Reading a Nanobody Interface on a Cysteine Methyltransferase

The target was a cysteine methyltransferase from unclassified Candidatus Saccharibacteria, possibly a single domain of it: MPNADFRVRVEKIISQLPADKVTTYGDVAALAGSAYASRVVGGIAHYGNPELPWHRLVNRRGGLAVGFPGGPDVQRQLLLQDGIQCIDNKVVNFEDLRWHPNFL

The starting binder was a nanobody of 113 residues: QVQLQESGGGLVQAGGSLRLSCAASGNISDLYFMGWYRQAPGKEREFVAAILRSGLTAYADSVKGRFTISRDNAKNTVYLQMNSLKPEDTAVYYCASGNNGYWGQGTQVTVSS

The two are predicted to dock like this:
Amino acid sequence: MPNADFRVRVEKIISQLPADKVTTYGDVAALAGSAYASRVVGGIAHYGNPELPWHRLVNRRGGLAVGFPGGPDVQRQLLLQDGIQCIDNKVVNFEDLRWHPNFL
Amino acid sequence: QVQLQESGGGLVQAGGSLRLSCAASGNISDLYFMGWYRQAPGKEREFVAAILRSGLTAYADSVKGRFTISRDNAKNTVYLQMNSLKPEDTAVYYCASGNNGYWGQGTQVTVSS
């Protein structure tokens, strides 16, 4: 089970997410050192530092969260305000917009 | 623990305006997502509007252009300005803290034709 240091590492990773990029629960979990803990990353998005761009977390296929508060259309509207378009609850050009940090 | 209390509901003629308030007992600036939902008799509770800590907002299609959500973190309050009200806006309006599970008691809005 990931420990308290995992949440700190997750929040640090999210704080480095570029303004025009998205990331995935799995990518963040792997970067934070526990690749199996993608569900825990989703949980941290609910109670973590509210200054961080949690709405830019998507699944491995670029899909929006079905369980996003108010539904995936809410997430879509929030992403659009960041300049990120979605069609059929998936990020358009997901692989181009997917963050690939160099510090690994 | 956060407790939410709605106010500002009432009876209004179609075309009129109301402003709902949602006062928090805790600090809402620690909550990422605050929202308004509504439930009409015999219908499912539906999303109305949301505002993030950052100020980003989202609206249901049925209220876009008529309703405006805002937050004042210093006053621990979220507002819903409702303009151009229609009879189909009649419902109990609930304030909620998104994924944290905090809900208010609801305030009745009744729009007469």

The site combined target helix residues H46, Y47, V74, R76 to L78, Q81 and D82 with the loop stretches G48 to H55 and F68 to G70. The binder met it with all three CDR loops and part of its framework. Numbering runs sequentially along each chain, without an antibody scheme. All structures were computed, and each outcome reflects how a prediction model rated the interface rather than any measurement.

1. The first candidate was F33->V + L52->S. Binder F33 in CDR1 had rested on target F68, P69 and V74, and binder L52 in CDR2 on target H55 and L78. The pair scored far below the starting design, which remained the running best. The model could not place this binder reliably. Both edits removed hydrophobic surface, a plausible cause, though their shares could not be separated.

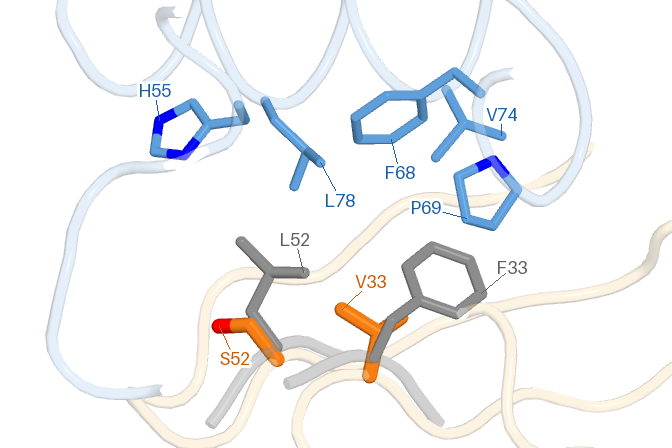
F33->V + L52->S overlaid on the earlier pose near target H55, F68, P69, V74 and L78, with old side chains gray, new ones orange and target residues blue. In every panel, a dashed line is a polar contact in that particular model; the text goes by what most predictions agree on, which may be fewer bonds.

2. In S29->Y + N100->E, the CDR1 serine had only grazed target P50, and the CDR3 asparagine had no lasting partner. The combination was predicted to impair binding severely and was dropped. No dependable pose emerged, and the sparse original contacts did not reveal whether the new ring or the new charge was responsible.

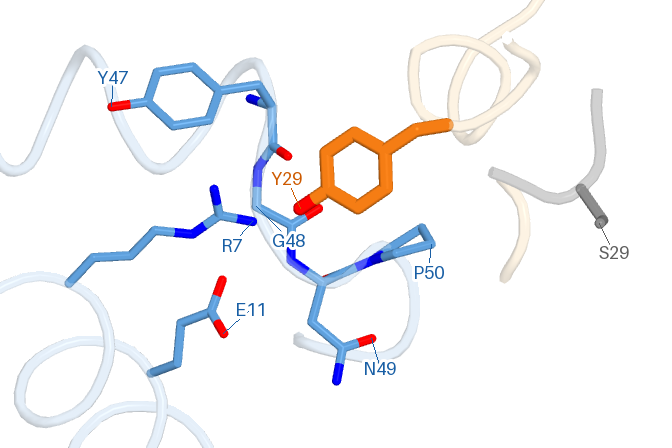
S29->Y overlaid on the earlier pose, near target Y47 to P50.

3. T57->Y changed a CDR2 residue whose backbone hydrogen-bonded to target Q81. It outperformed the running best in silico and was carried forward. The tyrosine kept that bond and also packed against Q81. A backbone bond can survive a side-chain swap, so the ring probably added contact at little cost.

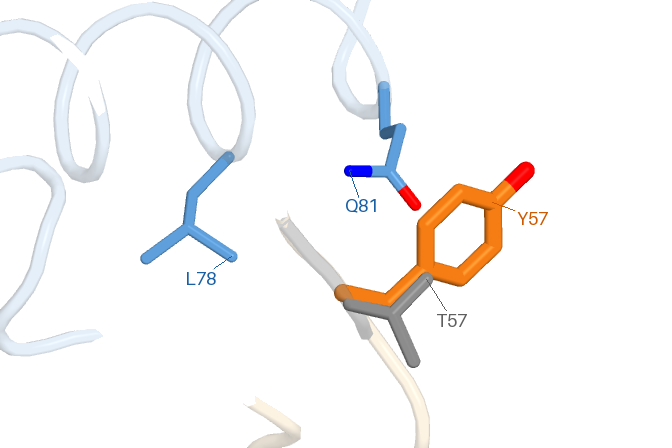
T57->Y beside target L78 and Q81.

4. F33->H + Y57->R replaced the binder ring lying on target P69 and V74, along with the tyrosine against target Q81. This candidate was far inferior by the score and was set aside, with no trustworthy pose. Polar histidine may have suited the greasy patch poorly, but the arginine could also have contributed.

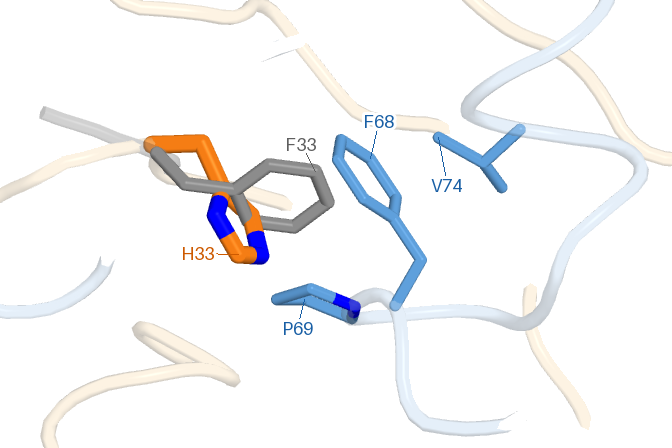
F33->H overlaid on the earlier pose, near target F68, P69 and V74.

5. N99->K lengthened a CDR3 side chain that packed on target H46. The edit was expected to hurt, so N99 stayed. The lysine kept the packing and hydrogen-bonded to H46, while binder N100 reached target Y47. These gains did not explain the decline, although taking a charge partly out of water can cost more than a hydrogen bond returns.

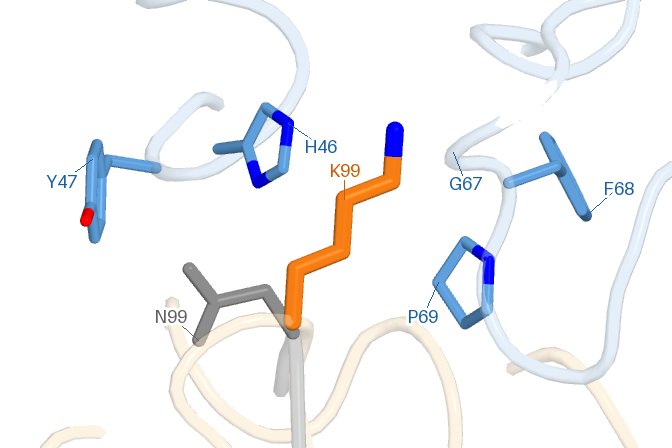
N99->K among target H46, Y47, F68 and P69.

6. Y32->N exchanged the CDR1 tyrosine that packed on target P50 and W54. It underperformed by a wide margin in silico and was not kept. The asparagine still touched P50 and hydrogen-bonded to its backbone, but no longer reached W54. A small amide apparently could not replace a broad ring between a proline and a tryptophan.

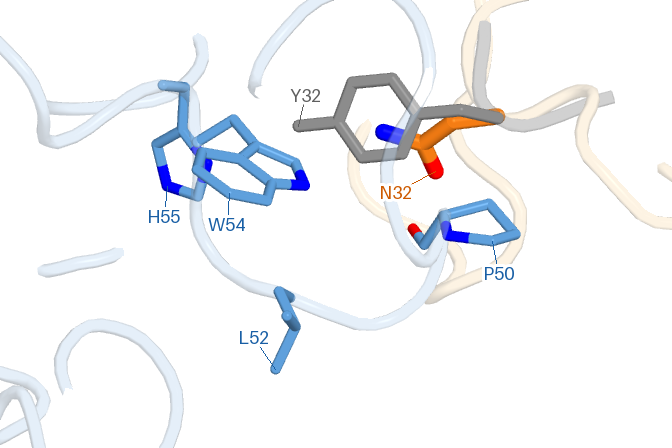
Y32->N with target P50, L52, W54 and H55.

7. Y32->K put a long, charged side chain in place of the same ring on target P50 and W54. The candidate scored far below the running best, which stood. Its placement was uncertain. Lysine had length but no flat face, and its charge probably sat badly among these rings.

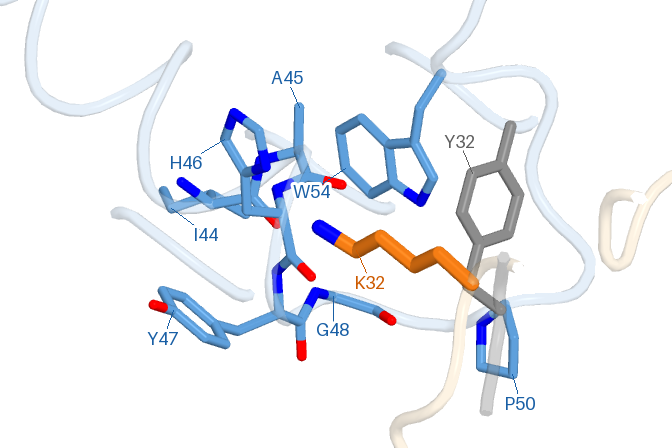
Y32->K overlaid on the earlier pose, near target H46, P50 and W54.

8. Next came Y59->K + N100->F. Binder Y59 in CDR2 had made a backbone hydrogen bond to target Q77, and N100 had lightly brushed target P69 and G70. Together the edits were predicted to impair binding, and neither was retained. K59 preserved the backbone bond, and F100 packed on P69 and G70. Despite some gains nearby, binder Y32 lost target W54, and framework residues Y37 and F47 lost their contacts with target G70. The new contacts seemed to come at the expense of established ones.

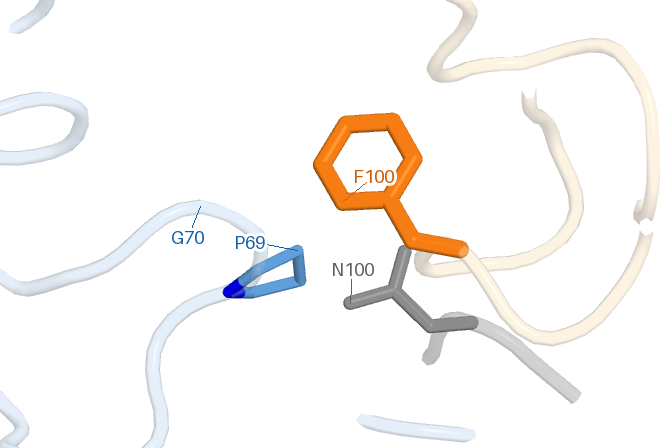
N100->F beside target P69 and G70.

9. Y32->L + Y57->F altered two binder tyrosines, one on target P50 and W54, the other on target Q81. By the score the pair was greatly inferior, leaving the running best in place. No reliable arrangement was found. Position 57 lost only a hydroxyl, so the missing ring at 32 was the likelier cause, though this was not isolated.

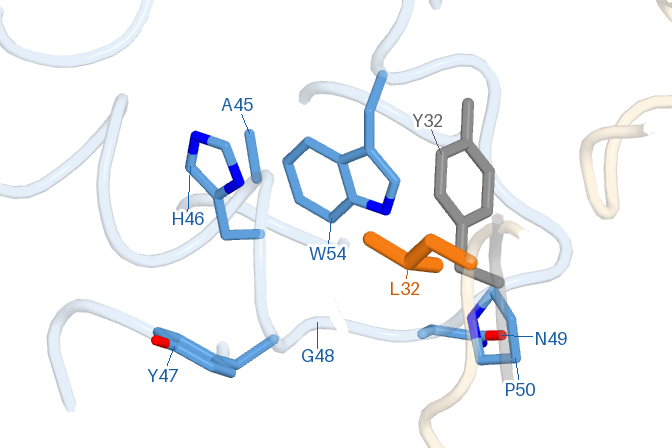
Y32->L overlaid on the earlier pose, near target G48, P50 and W54.

10. Y32->I placed a branched hydrocarbon where tyrosine had met target P50 and W54. It was expected to hurt badly and was discarded. The model again settled on no convincing pose. As a lone edit, it suggested that hydrophobicity was not enough here and that tyrosine's shape, perhaps with its hydroxyl, mattered.

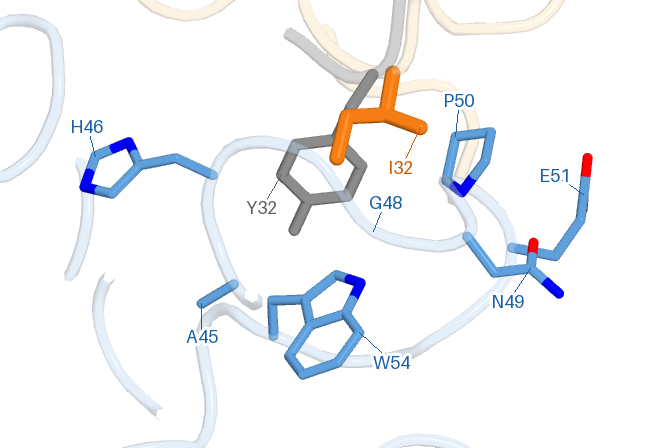
Y32->I overlaid on the earlier pose, near target G48, P50 and W54.

11. F33->L + Y57->T removed the binder rings against target P69 and V74 and against target Q81. The candidate fell far below the running best in score and went no further. Its pose was unresolved. Threonine undid an earlier gain, but the starting design had docked with it, so leucine probably contributed as well.

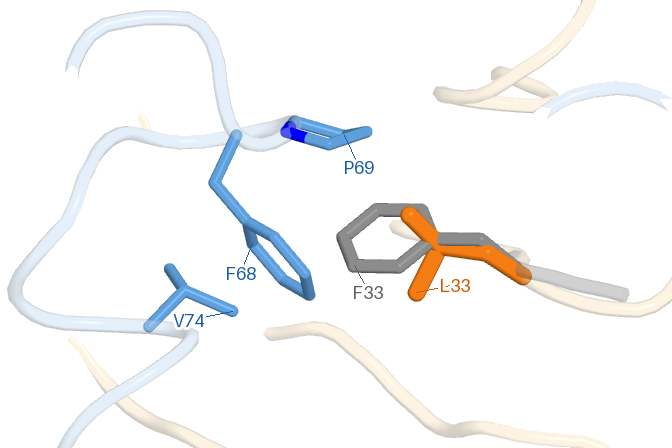
F33->L overlaid on the earlier pose, near target F68, P69 and V74.

12. Y32->K + Y59->G changed the binder residue on target P50 and W54 and the one whose backbone bonded to target Q77. A large impairment of binding was predicted, and both tyrosines stayed. There was no credible pose to inspect. Lysine at 32 had done comparable damage alone, so little could be learned about the glycine.

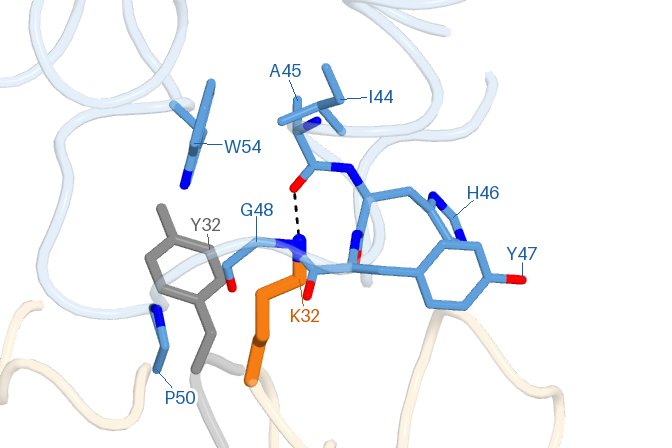
Y32->K near target H46, P50 and W54.

13. L56->N made a polar residue of the CDR2 leucine lying on target H55 and Q81. It underperformed in silico and was left behind. The asparagine kept Q81 and hydrogen-bonded to the backbone of target L78, but gave up H55. Binder F33 and N99 gained packing on target F68 and P69, respectively. Leucine's nonpolar fit against H55 was probably worth more than these additions.

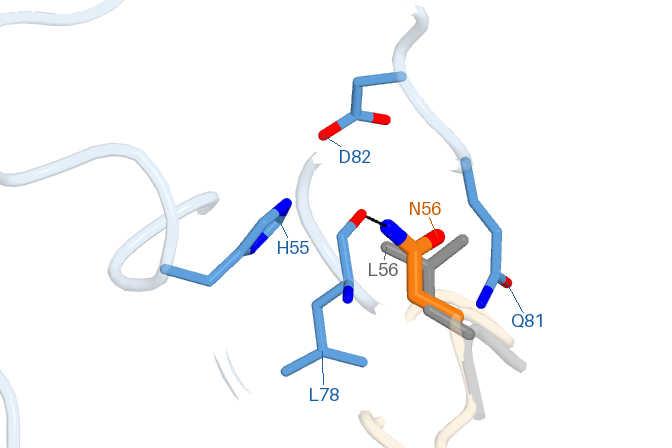
L56->N among target H55, L78, Q81 and D82.

14. S29->Y + R53->W changed the serine that skimmed target P50 and a CDR2 arginine that packed on P50 and formed a salt bridge with target E51. The pair was predicted to improve binding and became the running best. Y29 lay along target Y47, G48, N49 and P50, while W53 packed on P50 and E51. Binder F33, Y37 and N99 also gained packing on the target's F68 to G70 loop. Broad aromatic cover apparently outweighed the salt bridge, though neither edit could be credited alone. Since Y29 was accommodated here, N100->E became the likelier culprit in candidate 2.

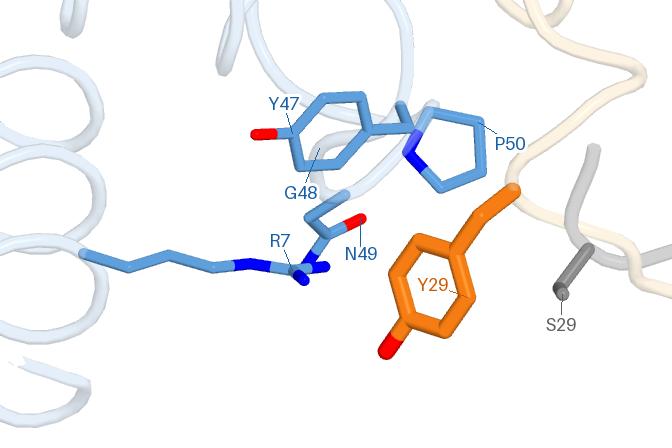
S29->Y beside target Y47, G48, N49 and P50.

15. G98->L added a side chain at a CDR3 position with no persistent target contact. The result was much inferior by the score, and glycine was retained. The leucine packed on target P69, but binder Y37 lost both its packing and its hydrogen bond at target G70, and binder Y32 lost its bond to the backbone of target H55. The bulk may have wedged the partners apart, or the loop may have needed glycine's flexibility.

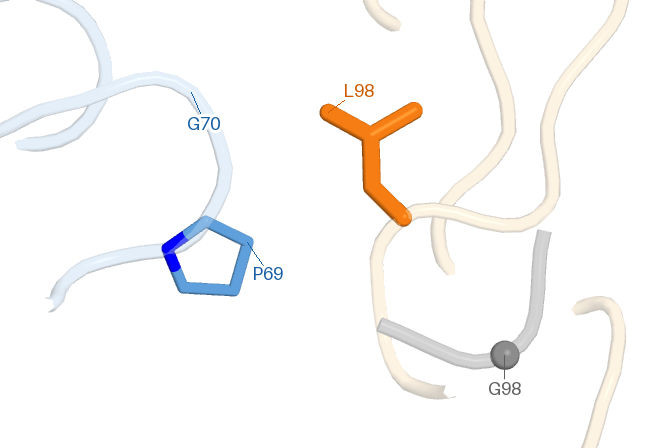
G98->L near target P69 and G70, with the old binder overlaid on the new pose.

16. F33->I replaced the binder phenylalanine that touched target F68, P69 and V74. This edit scored above the running best and was adopted. Isoleucine kept F68 and P69 but released V74, so the contacts alone did not account for the gain. Its compact shape may have fitted the loop better. Valine, histidine and leucine had each been tried only with a second edit and in earlier designs, so they offered no clean comparison.

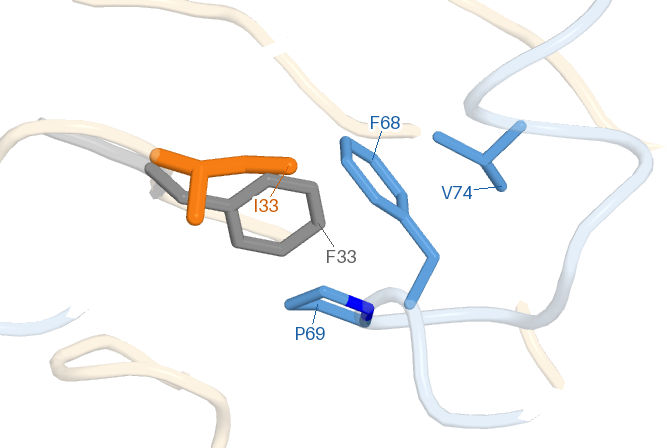
F33->I with target F68, P69 and V74.

17. L56->Y enlarged the binder residue resting on target H55 and Q81. It was expected to hurt, and leucine remained. The tyrosine kept both partners, reached target L78 and D82, and hydrogen-bonded to D82, but binder Y32 lost a hydrogen bond to H55. Both replacements at 56 thus disturbed contacts with H55, suggesting that leucine suited the space around it.

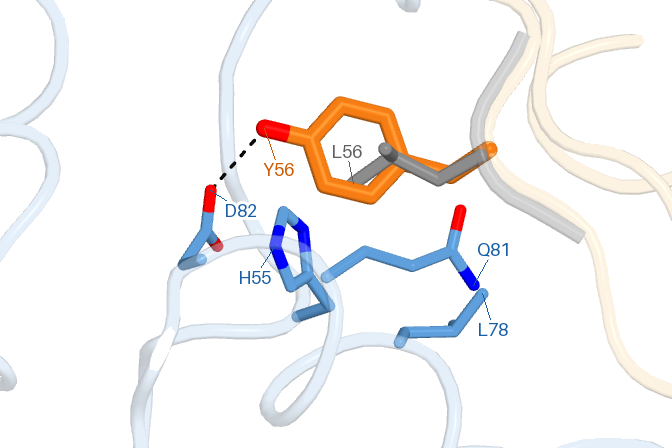
L56->Y among target H55, L78, Q81 and D82.

18. Y57->T restored the original residue where binder tyrosine packed on target Q81 and bonded to it through the backbone. The reversion underperformed in silico and was not taken up. The hydrogen bond survived while the packing vanished. This mirrored candidate 3 and supported the inference that the ring supplied the benefit.

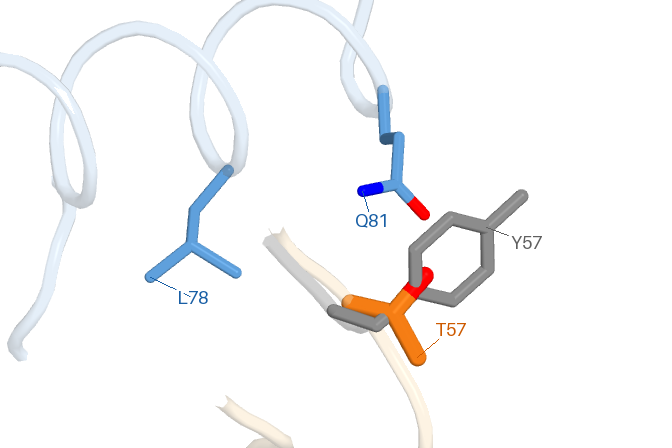
Y57->T beside target L78 and Q81.

The best design overall was candidate 16, carrying S29->Y + F33->I + R53->W + T57->Y. It scored far above the start, with a confidently predicted interface.

Its sequence was: QVQLQESGGGLVQAGGSLRLSCAASGNIYDLYIMGWYRQAPGKEREFVAAILWSGLYAYADSVKGRFTISRDNAKNTVYLQMNSLKPEDTAVYYCASGNNGYWGQGTQVTVSS

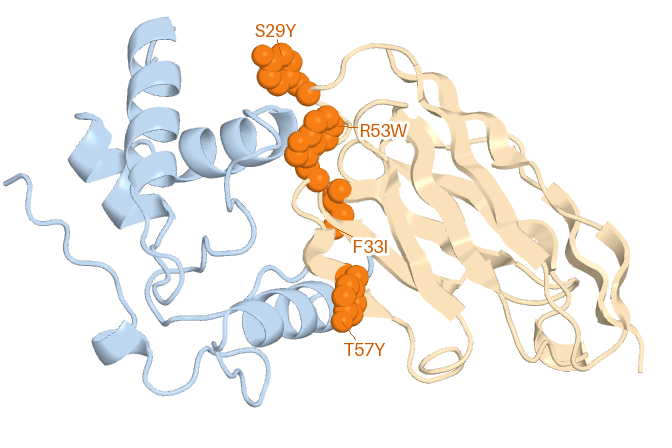
The final complex, with the target pale blue, the binder pale orange and the side chains that differ from the start as orange spheres.

The predictions favored a binder with aromatic cover around target P50. Tyrosine at 32, packing on target P50 and W54 and hydrogen-bonding to H55, tolerated none of the replacements tried, and Y29 and W53 were favored as a pair. Target F68 and P69 were best served by isoleucine at 33. On the helix side, the preferred design had leucines at 52 and 56 against target H55, tyrosine at 57 against Q81, and backbone bonds from 57 and 59 to Q81 and Q77. It also kept framework Y37 and F47 on target G70, with glycine at 98 and asparagines at 99 and 100.

The predictions argued against losing the ring at 32, adding bulk at 98, putting lysine at 99, or trading L56 for a polar or larger residue. Extra hydrogen bonds did not by themselves improve a design, and added packing was favored when the surrounding contacts stayed in place.